# Fitting a nanobody to a halobacterial DUF402 protein

Our starting design is a 119-residue nanobody that rests against a DUF402 domain-containing protein from Halobacteria, mainly through its CDR2 loop.

Target: MVGQFGPAVEDSVGIGHGKPDGRRIDLGPGSVTDVDGETVTVERELSGGGSYDALGVPKREGDVATTKFREGRWWYPTVYRGADGERRGTYVNVCTPLEVFPDEVRYVDLHVDVIKQADGTVERVDDDELDDAVEAGLVGEQLAAKARSVAAAVESAL

Starting design: EVQLVESGGGLVQPGGSLRLSCAASGFLLYDYSMSWVRQAPGKGLEWVATIHWHHGLIDYVDSVKGRFTISRDNAKKSLYLQMNSLRAEDTAVYYCAKNKYDGDTYDYRGQGTLVTVSS

Numbering is sequential along each chain, and residues belong to the binder unless marked as the target's. In CDR2, Gly56 and Ile58 pair backbones with target Asp53 and Ser51, while Trp53, His54, His55 and Leu57 lie against the target's strands. CDR1 and CDR3 reach its basic patch, target Lys19 and Arg23.

Every structure here, and every verdict on binding, is computed rather than measured. Each candidate is built from and compared with the current lead, initially the starting design.

## Candidate 1

Problem: What do Asp31→His, Leu57→Val and Tyr101→Phe do to affinity?

Solution: They reduce predicted affinity. Asp31 forms a salt bridge with target Lys19, which a mostly neutral histidine would probably forfeit. The candidate cannot be placed reliably, so its own contacts are unknown.

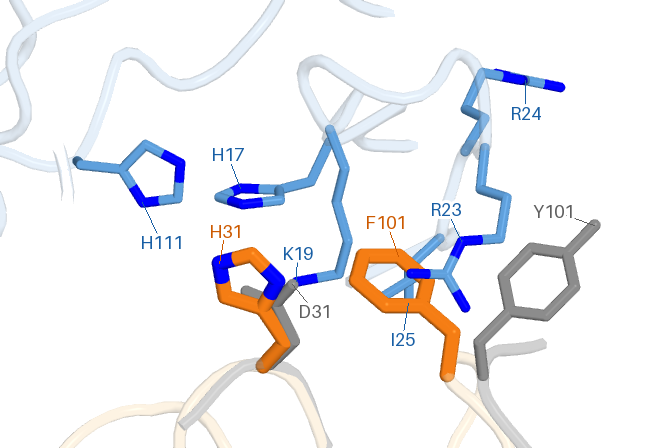
Asp31→His and Tyr101→Phe overlaid on the lead's pose near target Lys19, Arg23 and Ile25, with old side chains gray, new ones orange and target residues blue. Here and below, any dashes link polar atoms that lie close in one sampled model; the discussion ignores those that don't recur across predictions.

## Candidate 2

Problem: True or false: Tyr30→Leu, Leu57→Val and Tyr101→Asn make a weaker binder.

Solution: True, in the prediction. In the lead, Tyr30 touches target Glu129, Leu57 meets target Tyr52 and Tyr80, and Tyr101 covers target Arg23 and Ile25. Smaller side chains may lose that packing, though no dependable pose shows it.

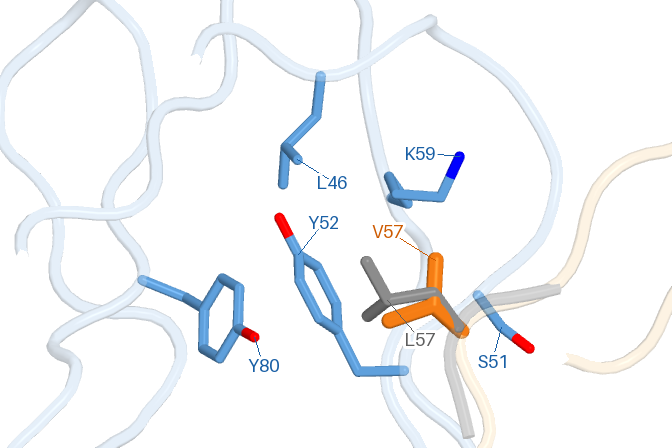
Leu57→Val overlaid on the lead's pose beside target Tyr52 and Tyr80.

## Candidate 3

Problem: Should Tyr30→Ala with Trp53→Tyr be avoided?

Solution: Yes, modelled binding drops. Trp53 spans target His17, Ile25 and Leu27. Tyrosine offers less surface, and alanine probably cannot reach target Glu129, but the new arrangement is uncertain.

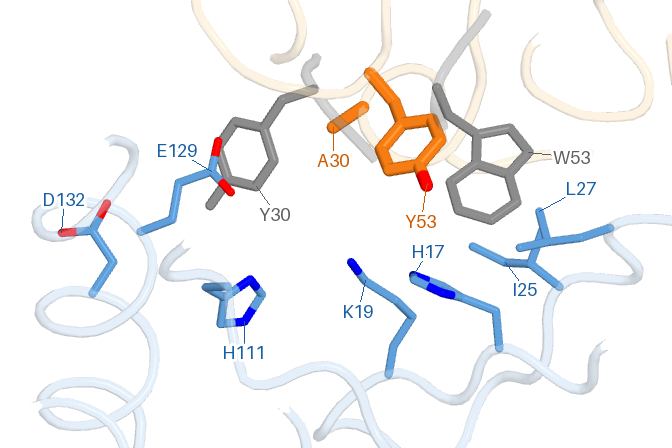
Trp53→Tyr and Tyr30→Ala with target His17, Ile25, Leu27 and Glu129.

## Candidate 4

Problem: True or false: Ile58→Ala and Asp102→Ala would boost affinity.

Solution: False; computed affinity goes down. Ile58 leans on target Asp53, whereas Asp102 only grazes target Arg24. Losing a beta-branched side chain might loosen the backbone pairing at 58, a guess without a trustworthy pose.

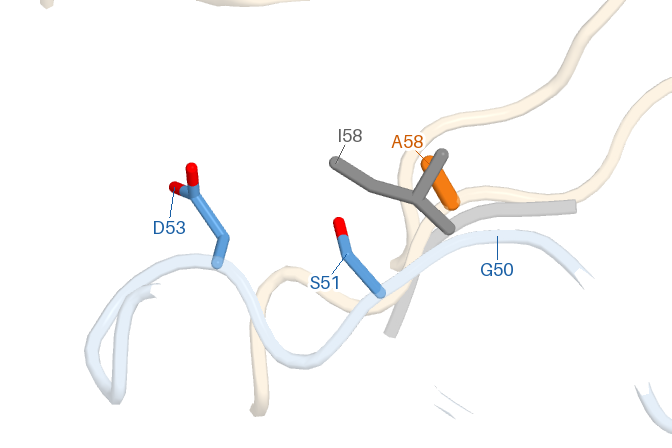
Ile58→Ala overlaid on the lead's pose near target Ser51 and Asp53.

## Candidate 5

Problem: How does affinity respond to His54→Phe and His55→Val?

Solution: It is predicted to fall. His54 touches target Leu27, and His55 hydrogen-bonds to target Tyr80 and Asn93. The new contacts are unresolved, but valine's side chain cannot make such bonds.

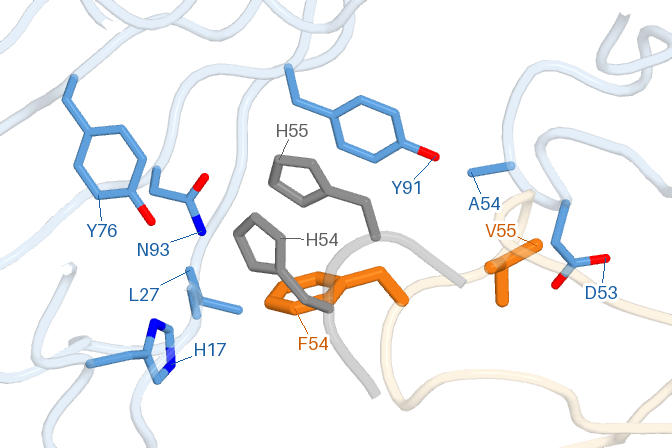
His54→Phe and His55→Val overlaid on the lead's pose near target Leu27, Tyr91 and Asn93.

## Candidate 6

Problem: True or false: Leu57→Asn and Tyr101→Leu weaken binding.

Solution: True, weaker binding is expected. Polar asparagine may suit target Tyr52 and Tyr80 poorly, and position 101 gives up its ring beside target Arg23. No reliable placement emerges to test either idea.

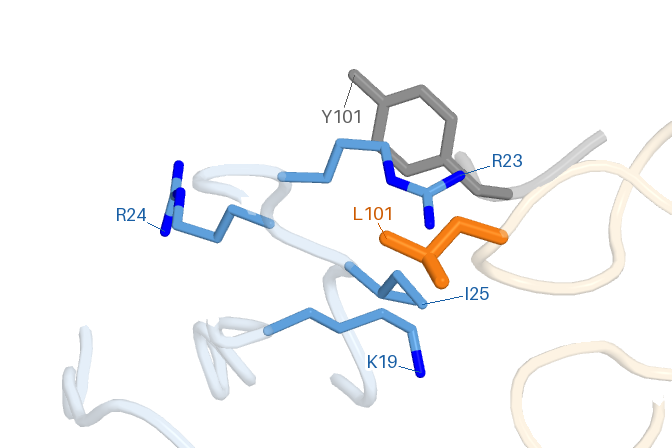
Tyr101→Leu overlaid on the lead's pose beside target Arg23 and Ile25.

## Candidate 7

Problem: Should we avoid combining Leu57→Phe, Ile58→Leu and Asp102→Gly?

Solution: Yes, predicted binding declines. Phenylalanine could crowd target Tyr52 and Tyr80, leucine removes beta-branching at 58, and glycine could loosen CDR3. With the pose in doubt, the cause stays open.

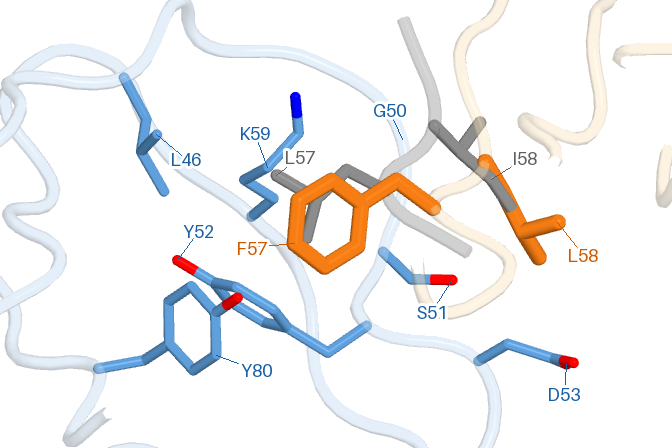
Leu57→Phe and Ile58→Leu with target Ser51, Tyr52, Asp53 and Tyr80.

## Candidate 8

Problem: True or false: Trp53→Arg, His54→Tyr and Leu57→Phe would raise affinity.

Solution: False; modelled affinity decreases. Arginine replaces a broad ring on target Ile25 and Leu27 with a positive charge near target Lys19. Repulsion is plausible, but the geometry is unsettled and no edit can be blamed alone.

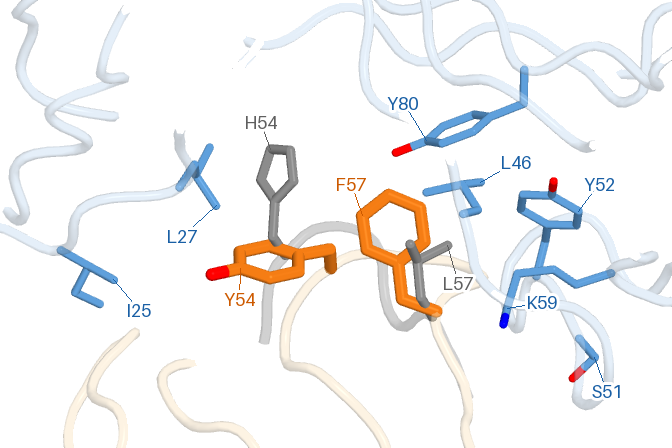
Leu57→Phe and His54→Tyr overlaid on the lead's pose near target Leu27, Tyr52 and Tyr80.

## Candidate 9

Problem: What happens to affinity with Asp31→Ser and His55→Tyr?

Solution: The computation lowers it. Serine lacks the charge that pairs with target Lys19, and tyrosine may be too long for histidine's place against target Tyr80 and Tyr91. The modelled complex is too uncertain to confirm this.

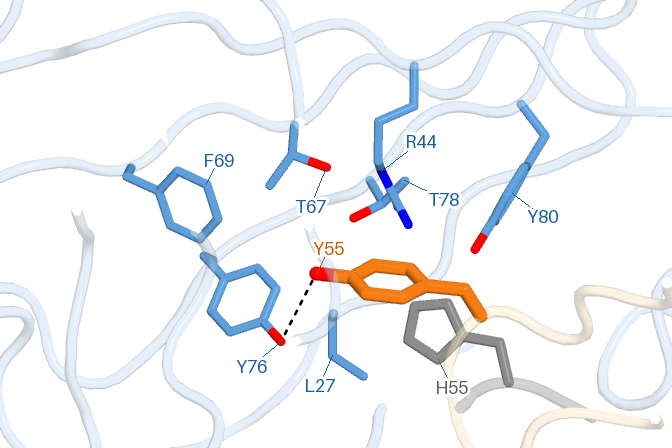
His55→Tyr with target Tyr76, Thr78 and Tyr80.

## Candidate 10

Problem: True or false: His54→Tyr and Leu57→Ile make a weaker binder.

Solution: False, it is predicted to be far stronger. Tyr54 keeps the contact with target Leu27, adds packing against target His17 and hydrogen-bonds to target Tyr76. Ile57 retains target Tyr52 and Tyr80 and also meets target Lys59. Elsewhere, framework Lys65 gains a hydrogen bond to the backbone of target Gly48.

Tyr54 also appears in candidate 8, so its companions evidently matter. Both edits carry forward into the current lead.

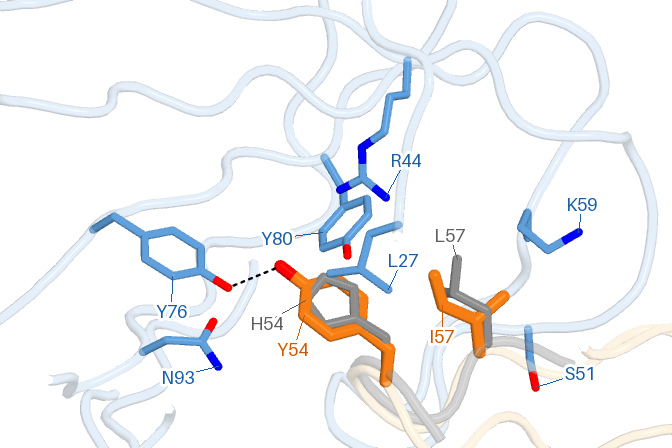
His54→Tyr and Leu57→Ile with target Leu27, Lys59, Tyr76 and Tyr80.

## Candidate 11

Problem: Should the trio Ile51→Tyr, Trp53→Gln and Ile58→Thr be avoided?

Solution: No, it boosts predicted binding. Tyr51 adds a hydrogen bond to the existing packing against target Asp53. Thr58 no longer touches that residue, but keeps the backbone pairing with target Ser51 and adds hydrogen bonds to that serine and target Lys59. Gln53 trades tryptophan's packing for a hydrogen bond to target Lys19, and the Asp31 backbone gains one to target Arg23.

The new hydroxyls plausibly suit this polar edge, although a joint gain need not mean every edit helps. This becomes the current lead.

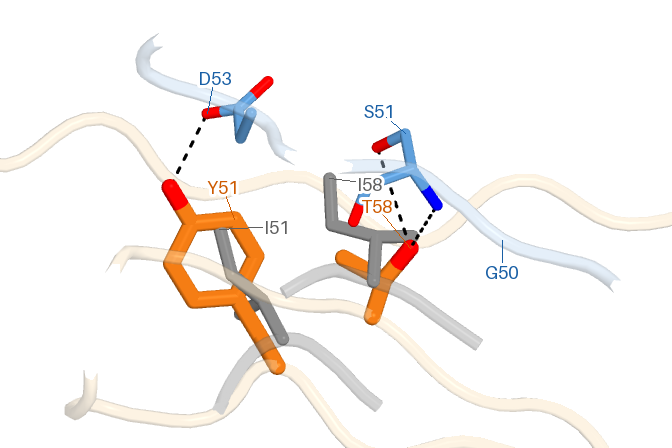
Ile58→Thr and Ile51→Tyr with target Gly50, Ser51 and Asp53.

## Candidate 12

Problem: True or false: Tyr51→Phe and Thr58→Gly would improve affinity.

Solution: False; computed affinity falls sharply. Phe51 still touches target Asp53 but cannot hydrogen-bond to it. Gly58 loses every bond to target Ser51, including the backbone pairing, and Lys65 releases target Gly48. Missing hydroxyls and glycine's flexibility may both contribute.

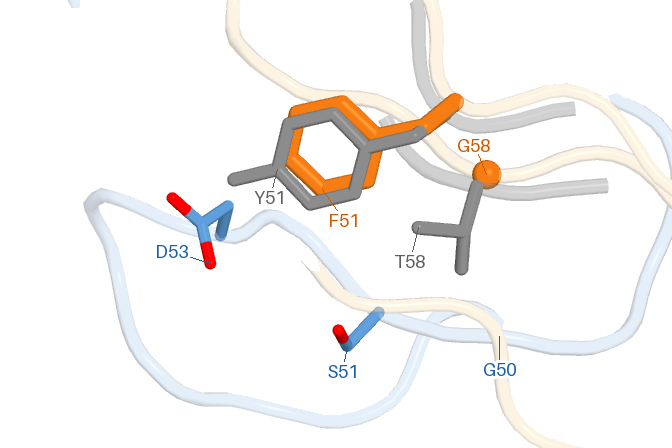
Thr58→Gly and Tyr51→Phe with target Gly50, Ser51 and Asp53.

## Candidate 13

Problem: What do His55→Phe and Thr58→Gln do to affinity?

Solution: They greatly reduce it in the prediction. Phenylalanine lacks the ring nitrogens for bonding to target Tyr80 and Asn93, and glutamine may overshoot target Ser51. Both are inferences from the lead, since this candidate finds no convincing pose.

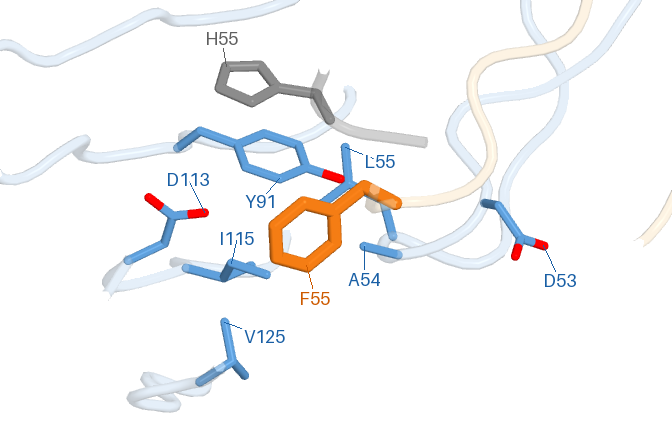
His55→Phe overlaid on the lead's pose near target Asp53, Ala54 and Tyr91.

## Candidate 14

Problem: True or false: Asp31→Pro and Tyr54→His weaken the binder.

Solution: True, modelled binding weakens. Pro31 keeps a backbone hydrogen bond to target Arg23 but loses the salt bridges to target Lys19 and Arg23. His54 holds target Leu27 while losing target His17 and Tyr76. Either loss could account for the decline.

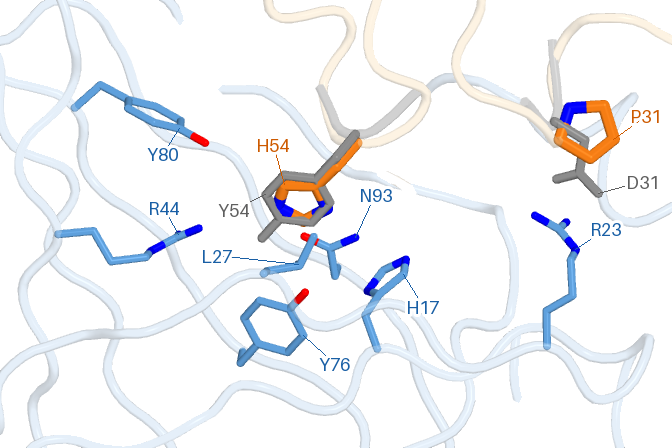
Tyr54→His and Asp31→Pro with target His17, Arg23, Leu27 and Tyr76.

## Candidate 15

Problem: Should Tyr51→Asn with Tyr54→Asn be avoided?

Solution: Yes, predicted binding drops steeply. Asn51 hydrogen-bonds to target Asp53 without packing against it. Asn54 keeps target Leu27 and bonds to target Asn93, which His55 now also leans on, but loses target His17 and Tyr76. Hydrogen bonds alone apparently cannot replace the rings' reach and surface.

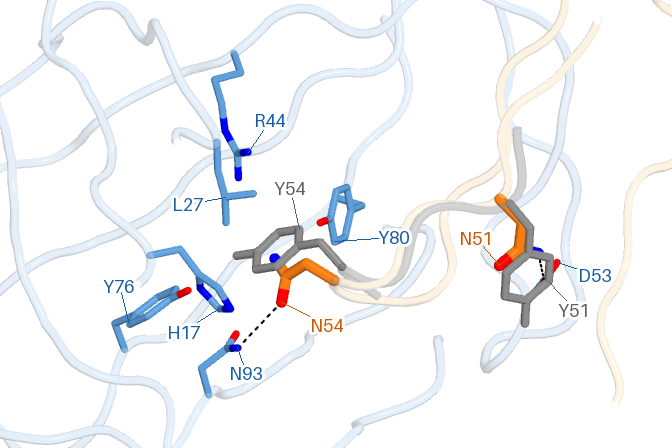
Tyr54→Asn and Tyr51→Asn with target Leu27, Asp53, Tyr76 and Asn93.

## Candidate 16

Problem: True or false: Gln53→Trp and Tyr101→Asp would boost affinity.

Solution: True, computed affinity goes up. The restored Trp53 exchanges a hydrogen bond for packing across target His17, Lys19, Ile25 and Leu27. Tyr101 only brushes target Arg23 and Arg24 in the lead, whereas Asp101 forms a salt bridge with target Arg23 and touches target Ile25.

Broader coverage and complementary charge may both help. Both edits enter the current lead.

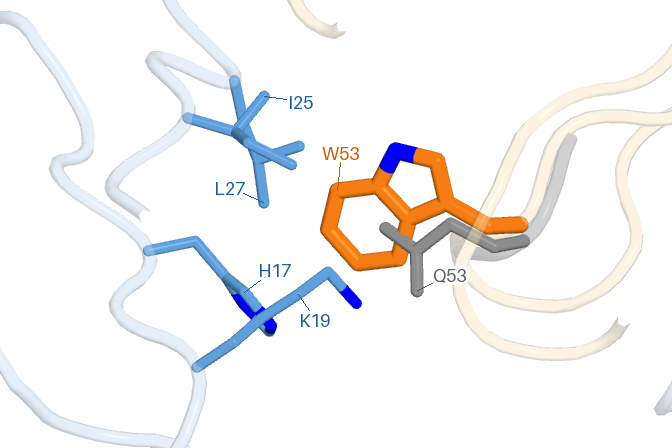
Gln53→Trp with target His17, Lys19, Ile25 and Leu27.

## Candidate 17

Problem: How do Asp31→Glu and Tyr51→Arg affect affinity?

Solution: They lower predicted affinity. Glu31 keeps both salt bridges and escapes the like charge of target Asp21. Arg51 still rests against target Asp53, with a salt bridge replacing the hydrogen bond. These contacts look favorable and do not explain the decline.

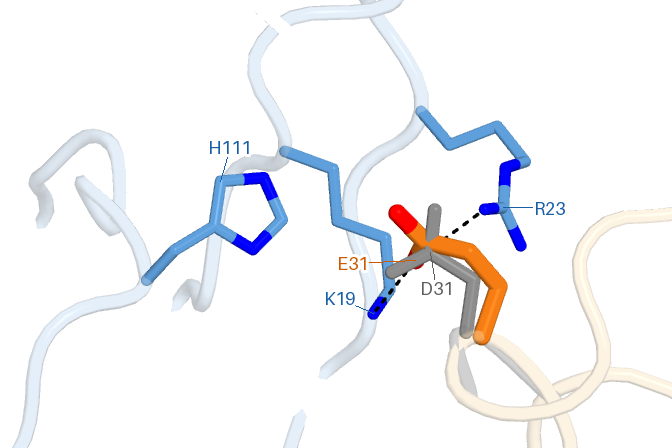
Asp31→Glu with target Lys19, Arg23 and His111.

## What does this target want?

Candidate 16 is the best overall, predicted to bind far better than the start. It carries Ile51→Tyr, His54→Tyr, Leu57→Ile, Ile58→Thr and Tyr101→Asp, and its interface is modelled with confidence.

Final design: EVQLVESGGGLVQPGGSLRLSCAASGFLLYDYSMSWVRQAPGKGLEWVATYHWYHGITDYVDSVKGRFTISRDNAKKSLYLQMNSLRAEDTAVYYCAKNKDDGDTYDYRGQGTLVTVSS

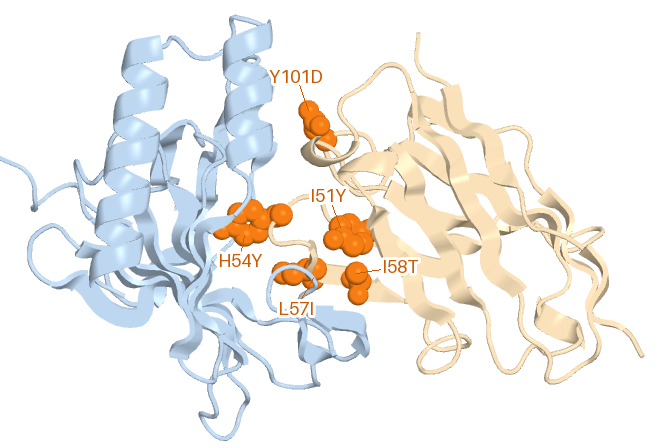
The final complex, target pale blue and binder pale orange, with side chains that differ from the start as orange spheres.

The predictions favor an interface carried by CDR2. Large rings suit positions 53 and 54: tryptophan across target His17, Ile25 and Leu27, and tyrosine reaching target Tyr76. Tyr51 offers both packing and a hydrogen bond to target Asp53, while His55 bonds to target Tyr80 and Asn93. Beta-branched residues follow, with nonpolar Ile57 against target Tyr52 and Tyr80, and polar Thr58 paired with target Ser51. Outside CDR2, aspartates at 31 and 101 complement the basic patch of target Lys19 and Arg23.

The predictions disfavor combinations that replace His55 or Asp31, remove the tyrosines at 51 and 54, put valine, asparagine or phenylalanine at 57, or abandon beta-branching at 58. Because every candidate changes several residues, each single-position preference remains an inference.